# Side-chain substitutions in a nanobody modelled against CutA

The starting design is a nanobody modelled against two helical stretches and the adjoining loops of the divalent-cation tolerance protein CutA from a Planctomycetales bacterium. All structures and outcomes here are computed, with no affinity measurements behind them.

Target sequence: MTEFIELTTTTASEQEARELAQLLVDQRLAACVHISGPIRSIYRWQGELCDAVEFHCSIKSLAAHAAQLMQLIRQAHSYDTPQIIVIPVTDCDPSYAQWWREQVAPDDSR

Starting nanobody: QVQLVESGGGLVQAGGSLRLSCAASGSFTRILAAGWYRQAPGKERELVAAIIGDGFKIYADSVKGRFTISRDNAKNTVYLQMNSLKPEDTAVYYCNFYLRFKYGGRRYIQRYWGKGTPVTVSS

The two are predicted to dock like this:
Amino acid sequence: MTEFIELTTTTASEQEARELAQLLVDQRLAACVHISGPIRSIYRWQGELCDAVEFHCSIKSLAAHAAQLMQLIRQAHSYDTPQIIVIPVTDCDPSYAQWWREQVAPDDSR
Amino acid sequence: QVQLVESGGGLVQAGGSLRLSCAASGSFTRILAAGWYRQAPGKERELVAAIIGDGFKIYADSVKGRFTISRDNAKNTVYLQMNSLKPEDTAVYYCNFYLRFKYGGRRYIQRYWGKGTPVTVSS
């Protein structure tokens, strides 16, 4: 099992991305959130080809928190159907991994 | 607009117990996270405990096993039961809410702090 995950989502504005990032880091559900953008999103929705500007969030956390992260992001997100993808991290720098563990709430149900 | 009503706190001897409460009211649509931070003299504010989302709980290592956070969703109130208090627990305790709003079709998140509740644990 992989210990770490990168969870990604997109928001309609940089302000929304920053609000989400602050929530996740403050609550120790993420070690770090990288916000990039603007990005251009091309997709089909309800039969129409859409072309939108969005902001990408890359959320560093633990696999043990994936369910809580997805639930909280759905509750916080401005979209009714947000893109939320969980990507397992197969390896990372040992010093970075140690810092990462220190920032995120432990996988302890107490 | 949001109002936080804090109660509890005070002076207690080491080994004693206190219970803090904090109730949120206002036009928010959802509580995303609620909990307690504390700031001791000469130190930075630190997270003590939080309830997140549908009930996931987080505790600082220094209070684990001694403090219990709980929530009454019907009253939008969070509680911190502090047992086996130590002089090192002396601080001002601030309740904290992350609230989601819906206004004019827009949704956003705001963080709110309580005024602070002094707790003094004497030896």
């Amino acid at each position: 099992m992989t210990e770490f995950i990168e969870l990604t989502t997109t928001t309609a504005s940089e302000q929304e991305a920053r609000e989400l990032a602050q929530l996740l880091v403050d609550q120790r559900l993420a070690a770090c959130v990288h916000i990039s953008g603007p990005i251009r999103s091309i997709y089909r929705w309800q039969g129409e080809l859409c072309d939108a500007v969005e902001f990408h969030c890359s959320i560093k956390s633990l696999a043990a928190h994936a369910a809580q992260l997805m639930q909280l992001i759905r509750q916080a997100h401005s979209y009714d159907t947000p893109q939320i993808i969980v990507i397992p991290v197969t390896d990372c720098d040992p010093s970075y991994a140690q810092w990462w563990r220190e920032q995120v709430a432990p996988d302890d149900s107490r | 607009q949001v109002q936080l009503v804090e109660s509890g706190g005070g002076l207690v001897q080491a080994g004693g117990s206190l219970r803090l409460s904090c109730a949120a009211s206002g036009s928010f649509t959802r509580i995303l996270a609620a909990g307690w931070y504390r700031q001791a003299p000469g130190k930075e504010r630190e997270l003590v405990a939080a309830i997140i989302g549908d009930g996931f709980k987080i505790y600082a290592d220094s209070v684990k096993g001694r403090f219990t956070i709980s929530r009454d969703n019907a009253k939008n109130t969070v509680y911190l039961q502090m047992n086996s208090l130590k002089p090192e627990d002396t601080a001002v305790y601030y309740c904290n809410f992350y609230l989601r709003f819906k206004y004019g079709g827009r949704r956003y998140i705001q963080r709110y702090w309580g005024k602070g509740t002094p707790v003094t644990v004497s030896s």

Numbering is sequential along each chain and follows no antibody scheme. In CDR1, Leu32 rests against target Leu23, Leu72, Gln75 and Ala76. In CDR2, Ile52 and Phe56 cover the surface around target Leu29. CDR3 engages target Asp26 through Tyr98 and Arg111, and target Glu19 through Ile109.

## Round 1. Position 107

Threonine in place of Arg107 is computed to be favorable and is kept. The salt bridge to target Asp80 disappears, but packing against target Ser78 persists and the backbone now hydrogen-bonds to target Gln15. Binder Gln110 also gains a hydrogen bond to target Glu19, suggesting that the shorter residue lets CDR3 settle better.

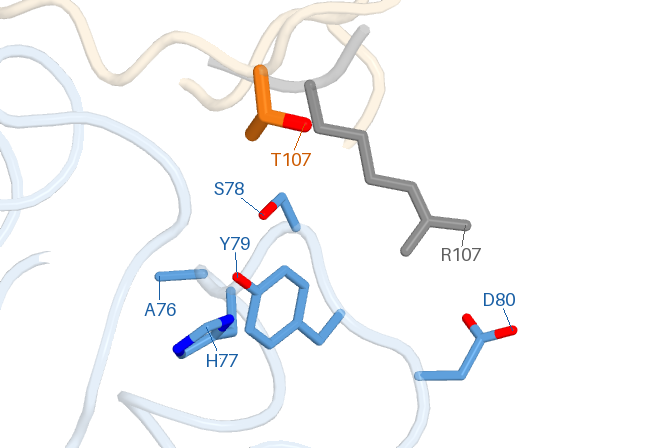
Threonine (orange) in place of Arg107 (gray), with target residues Ala76 to Asp80 (blue). In every panel, a dashed line is a polar contact in that particular model; the text goes by what most predictions agree on, which may be fewer bonds.

## Round 2. Position 108

Histidine in place of Tyr108 leaves predicted stability about the same, so the running best stands. Packing against target Gln15 becomes a hydrogen bond to it, apparently an even exchange.

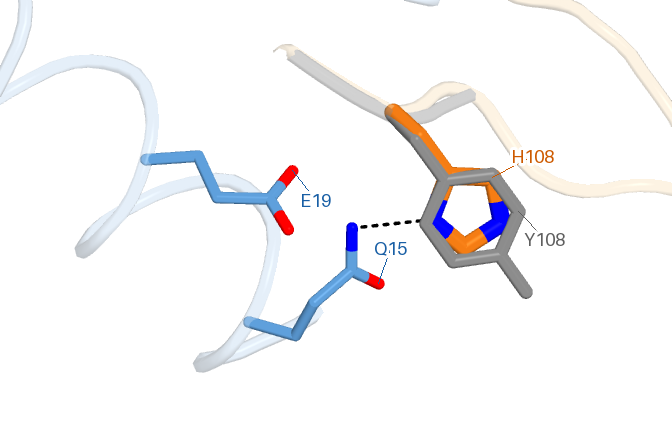
Histidine in place of Tyr108, with target Gln15 and Glu19.

## Round 3. Position 100

Lysine in place of Arg100 is predicted to stabilize the complex and is carried forward. Lysine still packs against target Ala76 and bonds to the backbone of target Gln75 and His77, though no longer to that of Ala76. Either cation suits the exposed carbonyls at a helix end, so the contacts do not explain the gain.

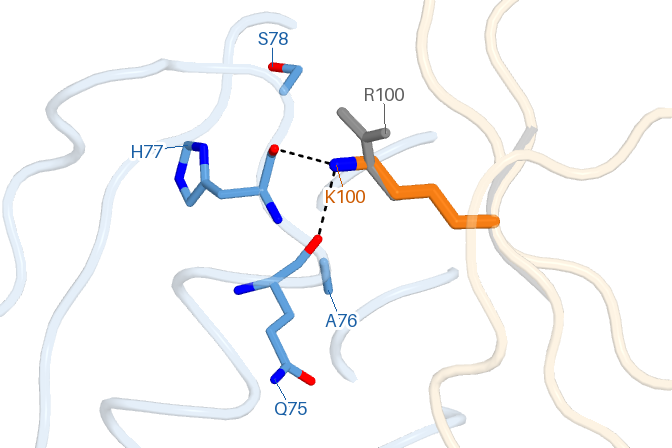
Lysine in place of Arg100, with target residues Gln75 to Ser78.

## Round 4. Positions 56 and 58

Tryptophan in place of Phe56 and aspartate in place of Ile58 are together computed to be favorable, and both are kept. The larger ring retains target Leu29, His65 and Gln68 while reaching target Ala105 and Arg110. Position 58 trades packing against target Ala105 for a salt bridge to target Arg28 and a hydrogen bond to target Ser109. Either broader packing or charge pairing could account for the gain.

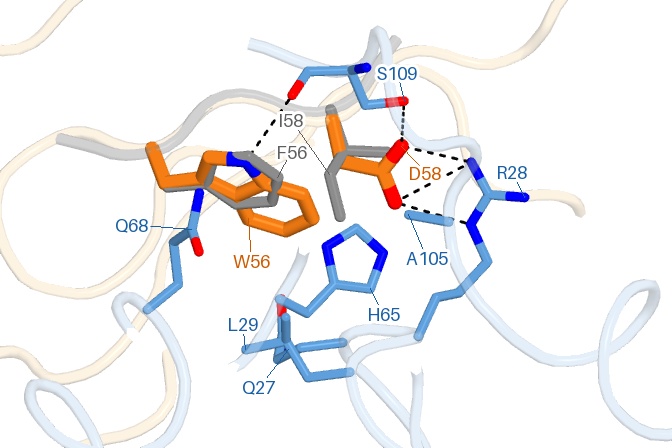
Tryptophan in place of Phe56 and aspartate in place of Ile58, with target Arg28, Leu29 and Ala105.

## Round 5. Positions 56 and 109

Glutamine in place of Trp56, with alanine in place of Ile109, is predicted to destabilize the complex greatly and is discarded. No reliable binding geometry emerges. The substitutions remove the ring over target Leu29 and the branched chain against target Glu19, Leu20 and Leu23, so lost nonpolar packing is a plausible cause.

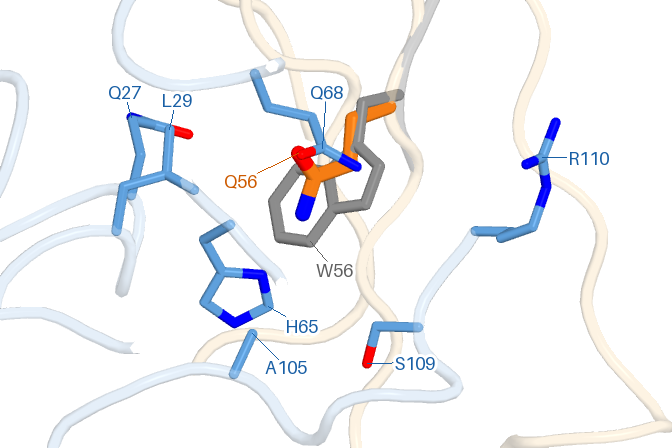
Glutamine in place of Trp56, overlaid on the earlier pose, with target Leu29, His65 and Gln68.

## Round 6. Positions 58 and 107

Glutamate in place of Asp58 and serine in place of Thr107 are computed to be strongly unfavorable as a pair, and neither is kept. Glu58 preserves the salt bridge to target Arg28 but loses the bond to target Ser109. Binder residues 106 to 108 lose their contacts with target Gln15, and Ile109 leaves target Leu20. Although both substitutions are conservative, CDR3 appears to loosen.

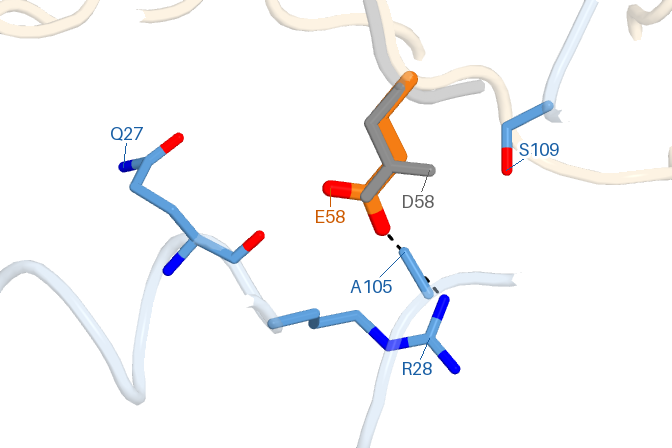
Glutamate in place of Asp58, with target Arg28, Ala105 and Ser109.

## Round 7. Positions 32, 50 and 54

With tyrosine in place of Leu32, asparagine in place of Ala50 and tyrosine in place of Asp54, the complex is predicted to be severely destabilized. The variant cannot be placed with confidence and is dropped. Previously Leu32 lay against both target helices, Ala50 grazed target Gln27, and Asp54 bonded to target Gln71 and Gln75. The larger replacements may crowd this surface.

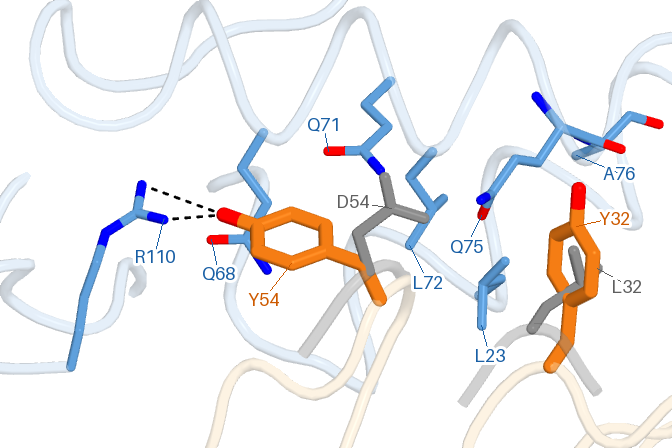
Tyrosines in place of Leu32 and Asp54, with target Leu23, Gln71, Leu72 and Gln75.

## Round 8. Positions 109 and 111

Lysine in place of Ile109, with histidine in place of Arg111, is computed to be highly unfavorable and is set aside. Its placement is uncertain. Lysine would bring charge beside target Leu20 and Leu23, while mostly neutral histidine would probably forfeit the salt bridge to target Asp26.

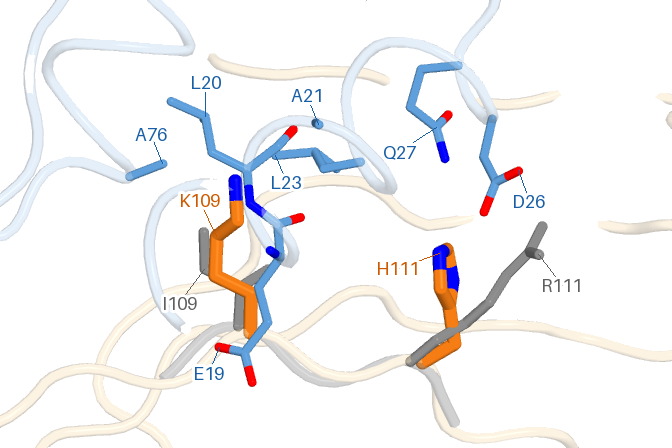
Lysine in place of Ile109 and histidine in place of Arg111, overlaid on the earlier pose, with target Leu20, Leu23 and Asp26.

## Round 9. Positions 56 and 98

Tyrosine in place of Trp56 and lysine in place of Tyr98 are jointly predicted to destabilize the complex sharply, leaving the running best unchanged. No dependable model of the contacts results. Tyr98 had packed against target Leu23 and Asp26 and hydrogen-bonded to the latter. Losing that ring, shrinking the one at position 56, or both may be responsible.

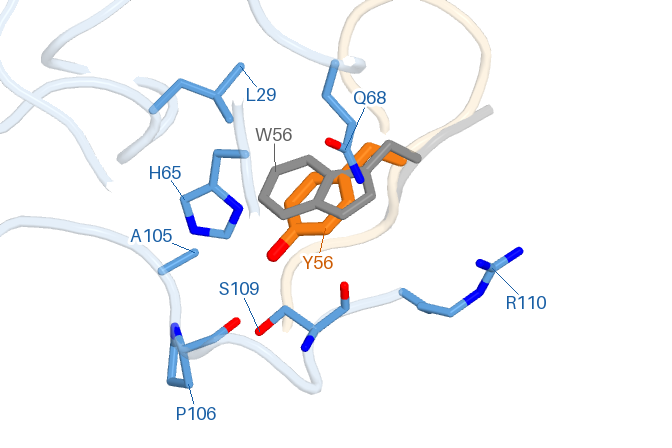
Tyrosine in place of Trp56, overlaid on the earlier pose, with target Leu29, His65 and Ala105.

## Round 10. Position 52

Leucine in place of Ile52 is computed to be roughly neutral and is not adopted. Both isomers pack against target Gln27 and Leu72, and although nearby contacts shift, the site seems to tolerate either branching pattern.

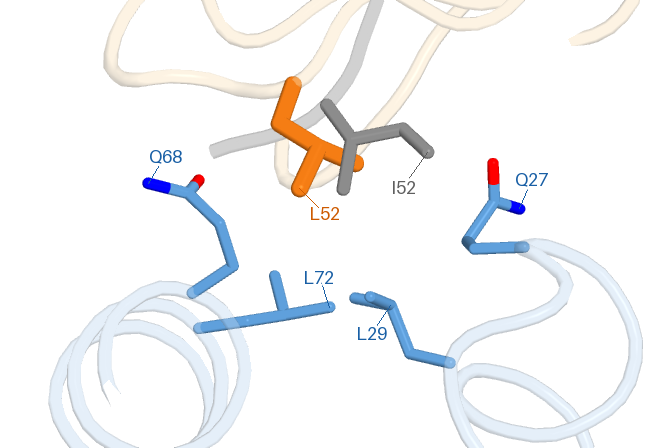
Leucine in place of Ile52, with target Gln27 and Leu72.

## Round 11. Position 109

Tyrosine in place of Ile109 is computed to be unfavorable, so isoleucine stays. The ring reaches target Glu16 and Ala76 but leaves target Leu23, and binder Arg106 loses its bond to target Gln15. The added contacts perhaps come at the cost of the loop's fit.

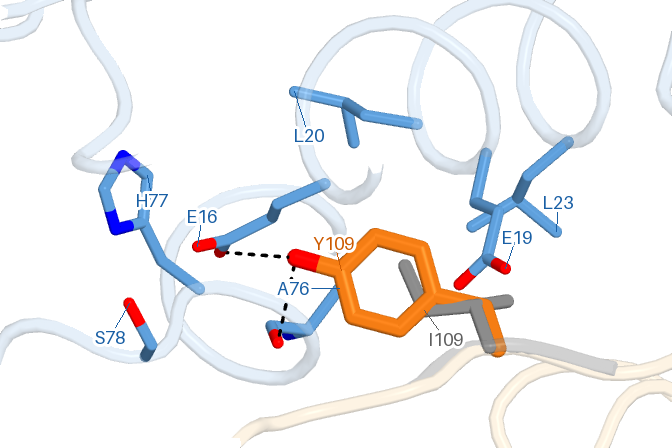
Tyrosine in place of Ile109, with target Glu16, Glu19, Leu23 and Ala76.

## Round 12. Positions 53, 54 and 108

Valine in place of Gly53, threonine in place of Asp54 and histidine in place of Tyr108 are together predicted to stabilize the complex, and all enter the running best. Val53 packs against target Gln75, which glycine scarcely reached. Position 54 shifts its hydrogen bonding from target Gln71 and Gln75 to Gln68, while binder Arg30 picks up Gln75. His108 bonds to target Gln15. Its earlier neutrality points toward the CDR2 pair, although the background now differs.

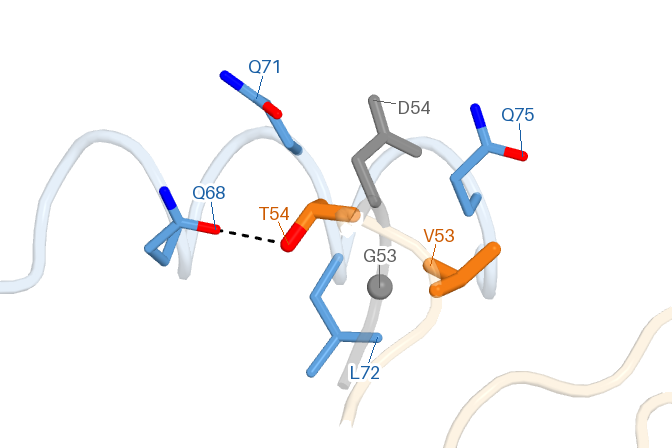
Valine in place of Gly53 and threonine in place of Asp54, with target Gln68, Gln71 and Gln75.

## Round 13. Position 52

Serine in place of Ile52 is predicted to destabilize the complex and is dropped. The small polar side chain loses target Leu72 and only brushes target Gln27, probably leaving the site underfilled.

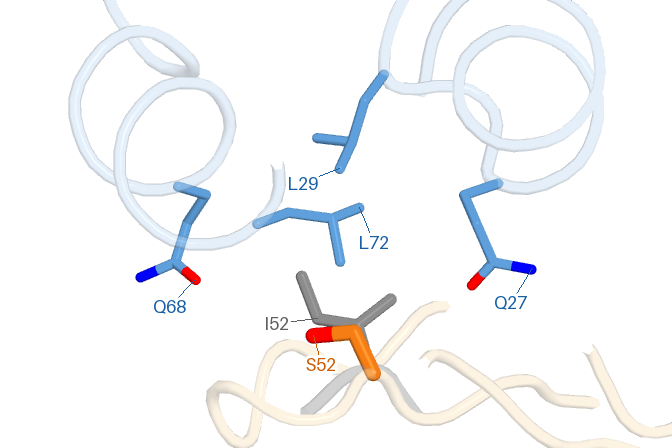
Serine in place of Ile52, with target Gln27 and Leu72.

## Round 14. Position 111

Asparagine in place of Arg111 makes little computed difference, and arginine remains. The salt bridge to target Asp26 gives way to marginal contact, which suggests that this ion pair contributes little.

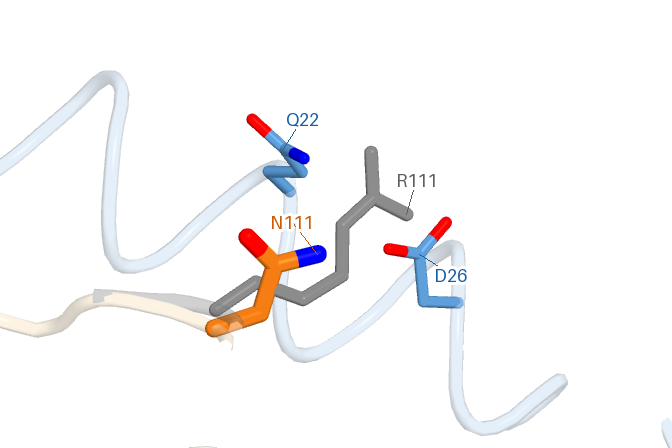
Asparagine in place of Arg111, with target Gln22 and Asp26.

## Round 15. Position 59

With phenylalanine in place of Tyr59, predicted stability is essentially unchanged and the running best stands. Either ring only skims target Arg28, so the hydroxyl appears dispensable.

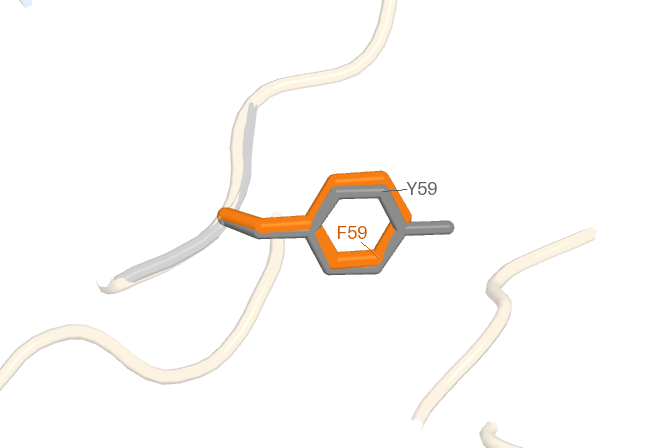
Phenylalanine in place of Tyr59, with no target residue near enough to draw.

## Round 16. Position 52

Lysine in place of Ile52 is computed to be unfavorable and is not kept. It retains packing against target Gln27 and Leu72, adds target Leu29, and bonds to the Gln27 backbone. The cost of burying a charge among leucines may outweigh these gains. As with serine, binder Leu47 also loses contact with target Arg28.

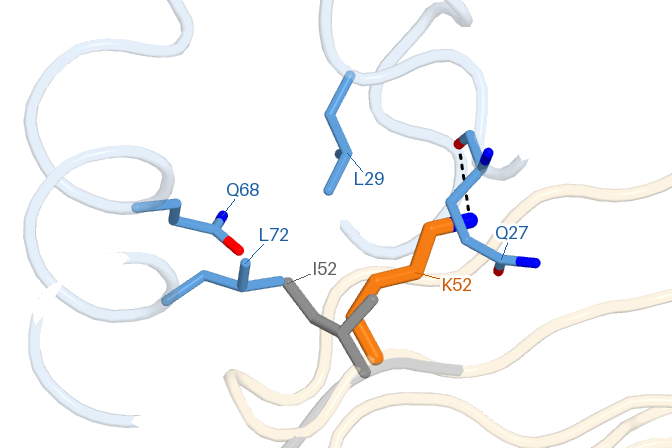
Lysine in place of Ile52, with target Gln27, Leu29 and Leu72.

## Round 17. Position 30

Lysine in place of Arg30 is predicted to be about neutral, so arginine is retained. Lysine keeps a hydrogen bond to target Gln75 without arginine's packing or backbone bond, implying that these add little.

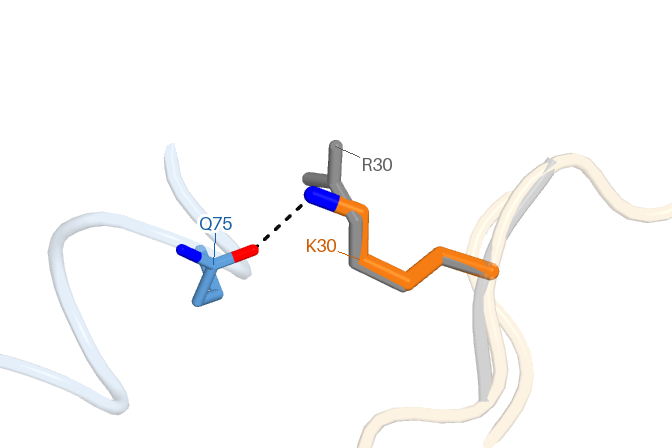
Lysine in place of Arg30, with target Gln75.

## The resulting design and what the target favors

The best design is that of round 12, computed to be far more favorable than the start, with a confidently modelled interface. It carries the new residues Val53, Thr54, Trp56, Asp58, Lys100, Thr107 and His108.

Final nanobody: QVQLVESGGGLVQAGGSLRLSCAASGSFTRILAAGWYRQAPGKERELVAAIIVTGWKDYADSVKGRFTISRDNAKNTVYLQMNSLKPEDTAVYYCNFYLKFKYGGRTHIQRYWGKGTPVTVSS

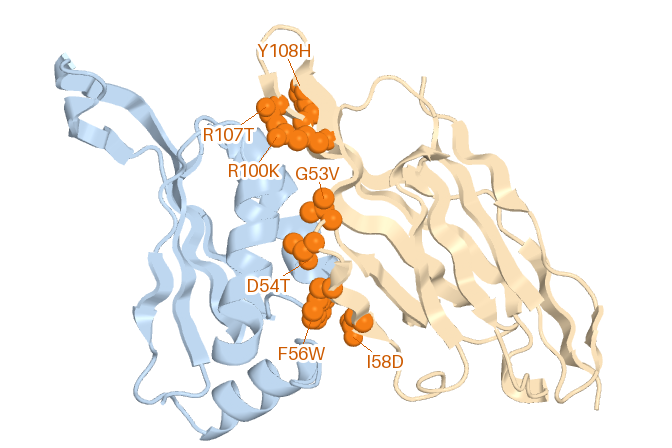
The final complex, with the target pale blue, the binder pale orange and the substituted side chains as orange spheres.

The predictions favor nonpolar packing bordered by polar contacts. Binder position 52 calls for a branched aliphatic residue against target Leu72, and position 109 prefers isoleucine to tyrosine beside target Leu20. Single substitutions also support threonine at 107 and lysine at 100, where it meets the end of a target helix.

Evidence from combined substitutions is less specific, but it favors keeping Leu32 and Tyr98 against target Leu23, tryptophan at 56 over target Leu29, aspartate at 58 opposite target Arg28, and valine and threonine at 53 and 54. Binder positions 30, 59, 108 and 111 tolerate the single alternatives tried.

The predictions argue against serine or lysine at 52 and, more tentatively, against alanine or lysine at 109, added bulk across 32, 50 and 54, and glutamate at 58 paired with serine at 107.